User: The nanobody covers a surface of strands and neighbouring loops on bacterial 50S ribosomal protein L14.

Target: MRKGLLKCKVGKGMFKGEKIVAFDVVGGKVNSTIVNEKDVEGTFLKVKICKTRRNGNEILVRIPGEPFSSRKIWIPKSRVWVPA

Starting binder: QVQLVESGGGSVQAGGSLRLSCAASGSTSSILNMGWFRQAPGKEREGVAALATDSNETYYANSVKGRFTVSLDNAKNTVYLQMNSLKPEDTALYYCAALVAESLSSGEKLGFKYWGQGTQVTVSA

Folding the sequences together gives this model.
């Protein structure tokens, strides 16, 4: 699974060692989630790239969570960076 | 603009249960997350539980996992905190707060912007 960086807004989480993030998703909507601070670098959330939609403009990513609670979300390609 | 009103606080004996409610009104479609915070006298305010409104994903402080449950009634724009197996250490003023996504453009900070007045929970030994 390829690693990616999802552009997001970052704020203080509710709990020690965590941050809250908000990011654009497909459809012009915004989602939020609470993640471990280790999963955030600057204004980017570390994600795993699952696949690209056939139109080439949307990327399915897996956002971090506990081992059993991570979820997949379709993201506009312009919001996802692939590190070298 | 979002207004939040908590209710359901009270006094119970250790081991008891309470259900807190947080009714939201105003521009509720902008709410991304509803959180419960608490503050005991002489202590800093701390997060208790949260719910992401789009996914219904829930988050809990370690001290309340397995005892507290946060839930959302979309029809009523109301978030609940079911508190079971209450301990004296849970005694605090409980606040509901809303995180809103007005814009992801530059210059705006992400944070819980709207807060209720709080509802007192007292757990006696």
């Amino acid at each position: 699974m390829r690693k990616g960086l999802l552009k997001c807004k970052v704020g203080k989480g509710m709990f020690k060692g965590e941050k809250i993030v908000a990011f654009d998703v497909v459809g012009g909507k915004v989602n939020s989630t609470i993640v471990n601070e280790k999963d955030v670098e600057g204004t980017f959330l570390k994600v795993k790239i699952c696949k690209t939609r056939r139109n080439g403009n949307e990327i399915l990513v897996r956002i971090p969570g506990e081992p059993f609670s991570s979820r997949k979300i379709w993201i506009p390609k312009s919001r996802v960076w692939v590190p070298a | 603009q979002v207004q939040l009103v908590e209710s359901g606080g009270g006094s119970v004996q250790a081991g008891g249960s309470l259900r807190l409610s947080c009714a939201a009104s105003g521009s509720t479609s902008s709410i991304l997350n509803m959180g419960w915070f608490r503050q005991a006298p002489g202590k800093e305010r701390e997060g208790v539980a949260a719910l992401a409104t789009d996914s219904n994903e829930t988050y809990y402080a370690n001290s309340v996992k397995g005892r507290f449950t946060v839930s959302l009634d979309n029809a009523k724009n109301t978030v609940y905190l079911q508190m079971n197996s209450l301990k004296p250490e849970d005694t605090a003023l409980y606040y509901c707060a809303a995180l809103v996504a007005e814009s992801l453009s530059s210059g705006e900070k992400l944070g819980f912007k709207y807060w209720g007045q709080g509802t007192q929970v007292t757990v006696s030994a």

How does it sit there?

Model: All structures and binding changes here are computed, not observed. Numbering is sequential along each chain, not by antibody convention. CDR3 lies across target residues 9–10 and 20–23, CDR1 and CDR2 follow the strand from Val30 to Ile34, and the framework meets target Met14 and Phe15.

User: Would leucine in place of Asp54 be preferred over the starting design?

Model: No, neither is predicted to bind better. This CDR2 position trades a hydrogen bond to target Asn31 for glancing contact with Val30 and Asn31, so that bond seems dispensable. The start remains the baseline.

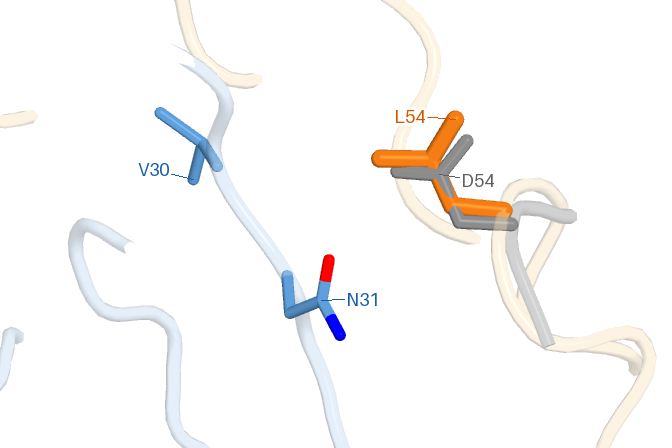
Leucine in place of Asp54 near target Val30 and Asn31, with the old side chain gray, the new orange and target residues blue. Each close-up shows one of several predicted models, with close polar atoms joined by dashes; the text follows the consensus of the predictions, so the two can differ.

User: Does leucine in place of Ala101 strengthen binding?

Model: Yes, predicted binding strengthens. The CDR3 alanine only grazes target Val30, whereas leucine rests against Lys9, taking over from binder Leu104, and binder Ser106 gains a backbone hydrogen bond to that lysine. Lysine's long hydrocarbon stem plausibly suits a nonpolar partner. Leu101 joins the baseline.

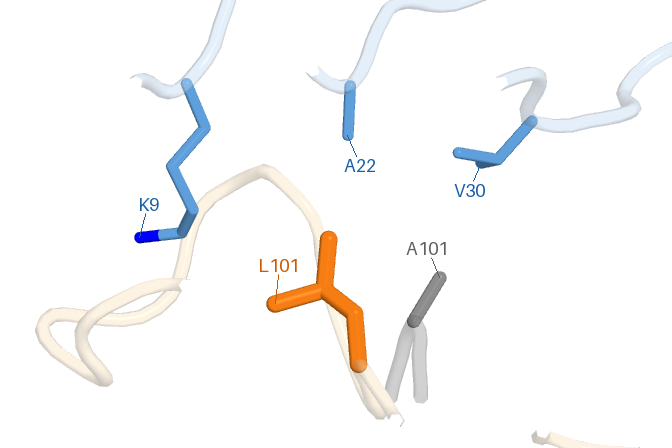
Leucine in place of Ala101, with target Lys9, Ala22 and Val30.

User: With aspartate in place of Glu57, would binding get stronger?

Model: No, it is expected to stay about the same. In this baseline the CDR2 glutamate just brushes target Thr33 and Arg71. Aspartate makes a salt bridge with Arg71, apparently for little net gain, so Glu57 stays.

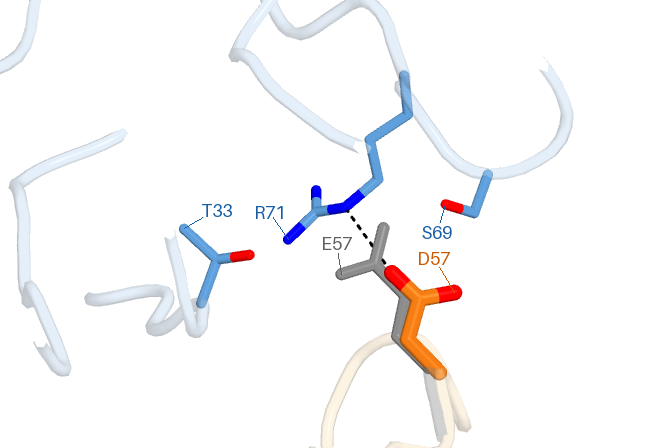
Aspartate in place of Glu57, with target Thr33, Ser69 and Arg71.

User: What is the impact of tryptophan in place of Leu110?

Model: Strongly negative, the model predicts. This CDR3 leucine nestles among target Lys9, Val10, Gly11, Ile20, Val21 and Ala22. Tryptophan only skims Lys12 and Ile20, and binder Leu104 and Ser106 lose contacts too. The ring is probably too large for the site, and leucine is kept.

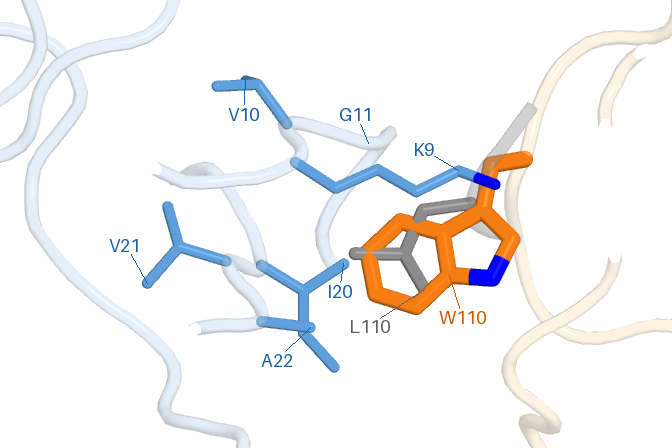
Tryptophan in place of Leu110, with target residues 9–11 and 20–22.

User: Is the interaction reinforced by asparagine in place of Leu32?

Model: No, it is predicted to be badly undermined. The CDR1 leucine lies against target Val30 and Ser32, with a backbone hydrogen bond to the serine. Asparagine hydrogen-bonds to Ser32 and the Val30 backbone, but these bonds seem a poor substitute for nonpolar packing. Leu32 stays.

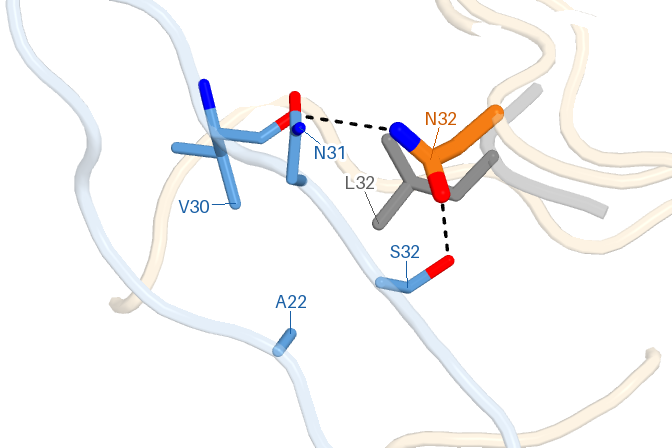
Asparagine in place of Leu32, with target Val30, Asn31 and Ser32.

User: Is asparagine in place of Leu32, together with glutamine in place of Asn33, an improvement?

Model: No, a predicted regression. Asn32 again swaps packing for a bond to the target's Val30 backbone, while position 33 leaves target Ile20 to hydrogen-bond with Ser32. The loss is smaller than with Asn32 alone, so glutamine may compensate partly, but neither edit is kept.

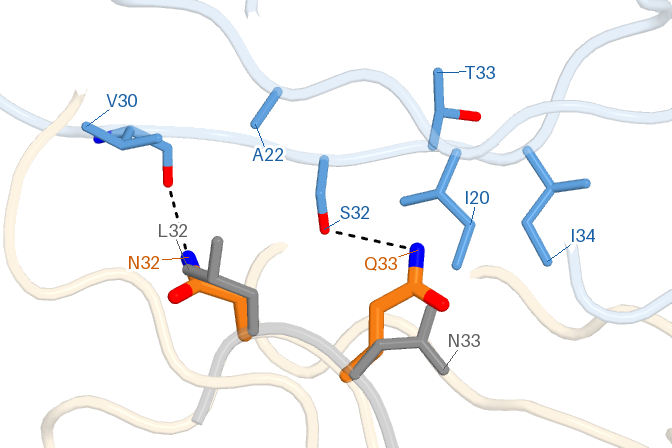
Asparagine in place of Leu32 and glutamine in place of Asn33, with target Ile20, Val30 and Ser32.

User: Would phenylalanine in place of Gly35, with leucine in place of Ala50, be preferred?

Model: No, the baseline is predicted to bind far better, and stays. Gly35 in CDR1 lightly meets target Met14, and Ala50 in CDR2 sits against it. The variant cannot be placed reliably. Crowding around the methionine is plausible, though neither edit can be singled out.

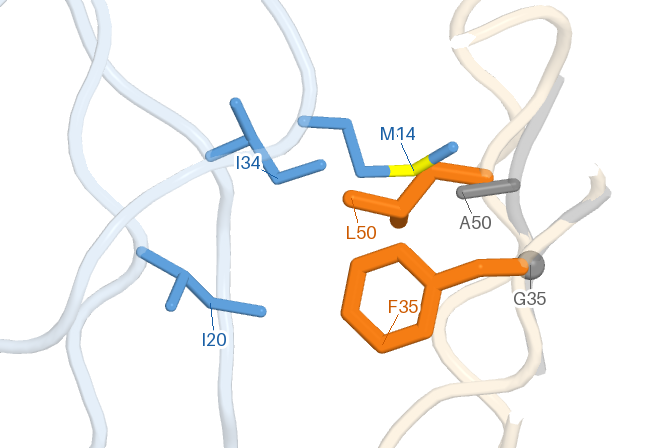
Phenylalanine in place of Gly35 and leucine in place of Ala50, laid onto the earlier pose, with target Met14, Ile20 and Ile34.

User: Does lysine in place of Glu57 strengthen binding?

Model: No, computed binding weakens. Light contact with target Thr33 and Arg71 gives way to a faint touch on Ser69, although binder Ser55 gains a hydrogen bond to Arg71. Since both acids are tolerated, positive charge near the arginine is the likely problem. Glu57 remains.

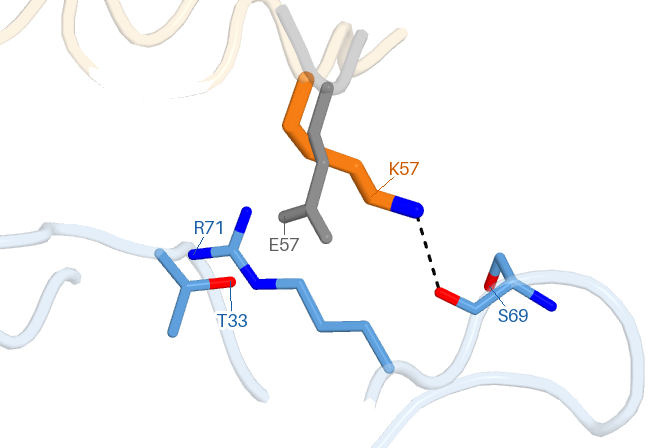
Lysine in place of Glu57, with target Thr33, Ser69 and Arg71.

User: With leucine in place of Tyr59 and asparagine in place of Leu99, would binding get stronger?

Model: No, it is expected to weaken. In CDR2, Leu59 keeps target Ile34 and reaches Phe15 but lacks tyrosine's hydrogen bond to Thr33. In CDR3, Asn99 retains target Ile20 and bonds to Ser32, while binder Leu32 loses its backbone bond there. Either edit could be responsible, and both are dropped.

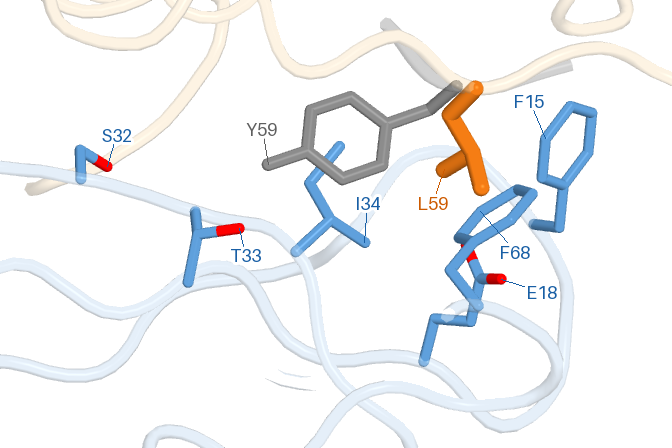
Leucine in place of Tyr59, with target Phe15, Thr33 and Ile34.

User: What is the impact of phenylalanine in place of Leu32 and tyrosine in place of Ser106?

Model: Very negative, by prediction. The baseline has Leu32 against target Val30 and Ser32, and Ser106 in a backbone bond with Lys9. The rings may be too bulky, but the variant's placement is too uncertain to tell. Neither is adopted.

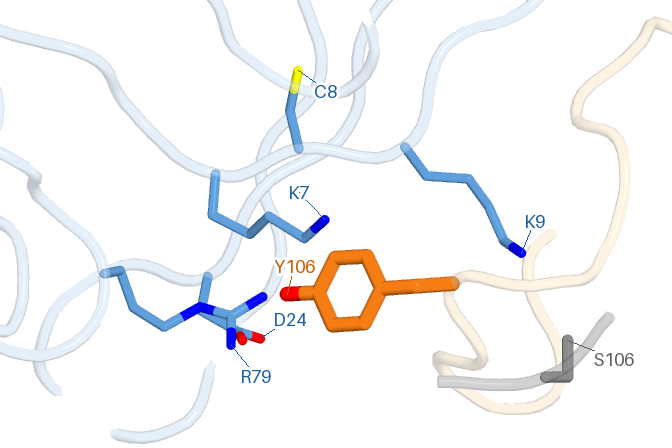
Tyrosine in place of Ser106, laid onto the earlier pose, with target Lys7, Lys9 and Asp24.

User: Is the interaction reinforced by histidine in place of Leu99 and phenylalanine in place of Gly107?

Model: No, it is expected to suffer greatly. Leu99 covers target Ile20, and Gly107 in CDR3 grazes Lys9. No dependable binding arrangement emerges, so contacts cannot explain the loss, though replacing glycine may strain the loop. The baseline stands.

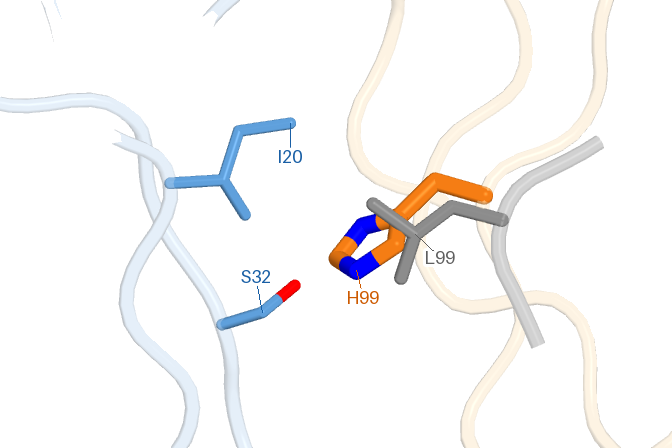
Histidine in place of Leu99, with target Ile20 and Ser32.

User: Are isoleucine in place of Leu104 and aspartate in place of Ser105 an improvement?

Model: Yes, a predicted improvement. Ile104 keeps target Ala22, Phe23 and Asp24, exchanging Val30 for Arg79. Ser105 has no lasting partner, whereas aspartate forms a salt bridge with Arg79. That may outweigh the like charge of nearby target Asp24, but the edits' shares cannot be separated. Both enter the baseline.

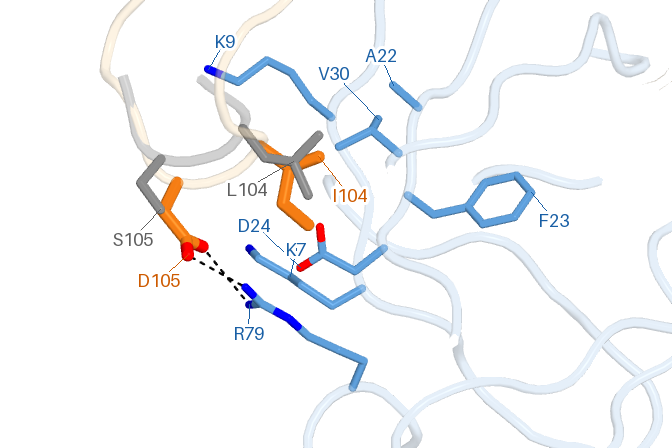
Isoleucine in place of Leu104 and aspartate in place of Ser105, with target Phe23, Asp24 and Arg79.

User: Would tyrosine in place of Leu32, with isoleucine in place of Leu110, be preferred?

Model: No, the model heavily favors the baseline, which stays. One leucine covers target Val30 and Ser32, the other residues 9–11 and 20–22, and without them the binder finds no convincing position. Tyrosine's bulk or isoleucine's different branching could be the cause.

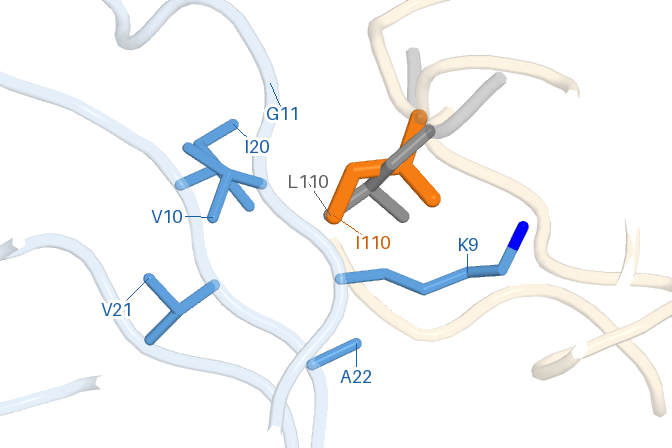
Isoleucine in place of Leu110, with target residues 9–11 and 20–22.

User: Do glutamine in place of Tyr59 and tyrosine in place of Leu110 strengthen binding?

Model: No, predicted binding falls sharply. The binder shifts, with Gln59 leaving target Thr33 and Ile34 for Phe15, Phe68 and a hydrogen bond to Glu18. Tyr110 loses leucine's snug seat and only brushes target Gly11 and Lys12. This echoes tryptophan's poor fit, though glutamine may contribute. Both are discarded.

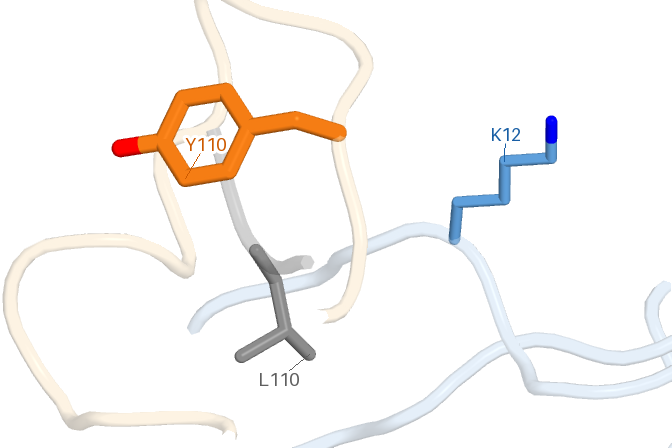
Tyrosine in place of Leu110 near target Lys12, with the old binder laid onto the new pose.

User: With serine in place of Ala52, would binding get stronger?

Model: No, the prediction hardly changes. This CDR2 position goes from grazing target Ser32 to hydrogen-bonding with its backbone, which may only repay the cost of shedding water. Ala52 stays.

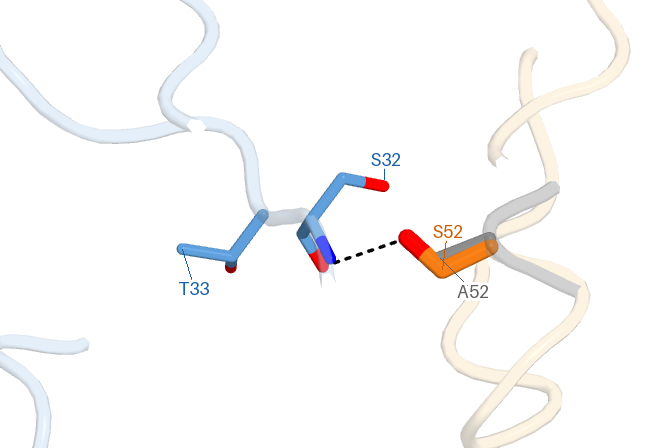
Serine in place of Ala52, with target Ser32 and Thr33.

User: What is the impact of methionine in place of Asn33 and asparagine in place of Asp54?

Model: Positive, according to the model. Asn33 here scarcely reaches target Ser32, while methionine lies along Ser32, Thr33 and Ile34. Position 54 trades contact with target Asn31 and a bond to the Ser32 backbone for hydrogen bonds to Asn31 and the Val30 backbone. Binder Tyr59 gains target Phe15 as Leu99 loses Ile20. Fuller coverage of the strand may explain the gain, though neither edit is isolated. Both join the baseline.

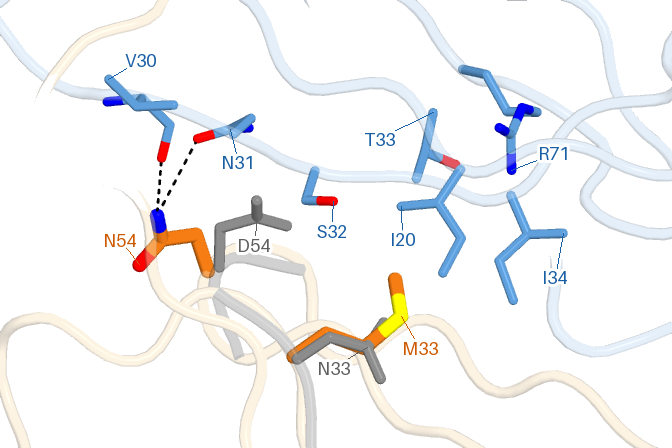
Methionine in place of Asn33 and asparagine in place of Asp54, with target residues 30–34.

User: Is the interaction reinforced by valine in place of Tyr59 and tryptophan in place of Ile104?

Model: No, it is predicted to be severely weakened. Val59 keeps target Phe15 and Ile34 but loses the Thr33 hydrogen bond. Trp104 leaves target Lys7 and Asp24 for Cys8 and Lys9, and binder Asp105 loses its salt bridge to Arg79. Either lost polar link could matter, and neither edit is kept.

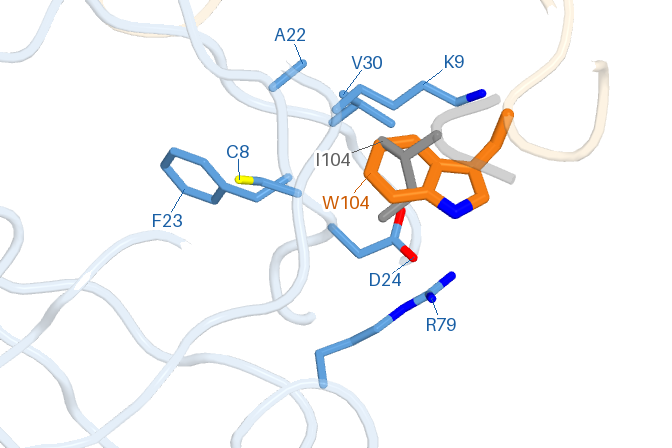
Tryptophan in place of Ile104, with target Lys9, Phe23 and Arg79.

User: Which design is best overall?

Model: The one carrying Met33, Asn54, Leu101, Ile104 and Asp105. It is predicted to bind far better than the start, with a confidently modelled interface.

Final binder: QVQLVESGGGSVQAGGSLRLSCAASGSTSSILMMGWFRQAPGKEREGVAALATNSNETYYANSVKGRFTVSLDNAKNTVYLQMNSLKPEDTALYYCAALVLESIDSGEKLGFKYWGQGTQVTVSA

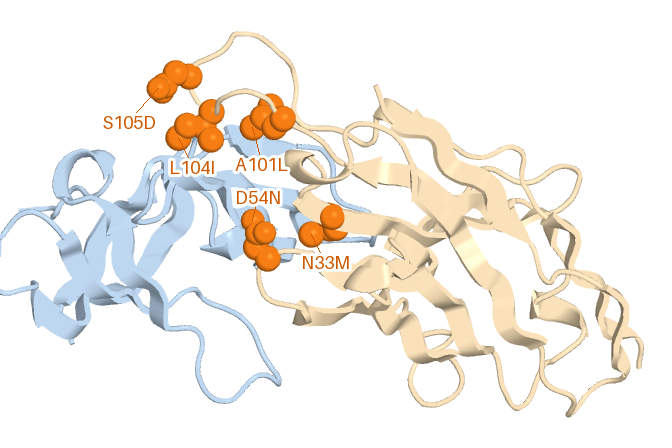
The whole final complex, with the target pale blue, the binder pale orange and the changed side chains as orange spheres.

User: What does this target want from a binder?

Model: The predictions favor well-fitted aliphatic side chains: Leu110 between target residues 9–11 and 20–22, Leu32 on Val30 and Ser32, and Leu101 on Lys9, which also takes backbone bonds from binder Ser106 and Glu108. Two further changes are favored as pairs: Ile104 with Asp105 near target Arg79, and Met33 with Asn54 along the strand from Val30 to Ile34.

On evidence from combined edits only, they also favor keeping binder Tyr59 bonded to target Thr33, and small residues at binder positions 35 and 50 beside Met14. They disfavor large rings at binder position 110, polar asparagine at 32 and positive charge at 57. An added hydrogen bond or salt bridge does not by itself ensure better predicted binding.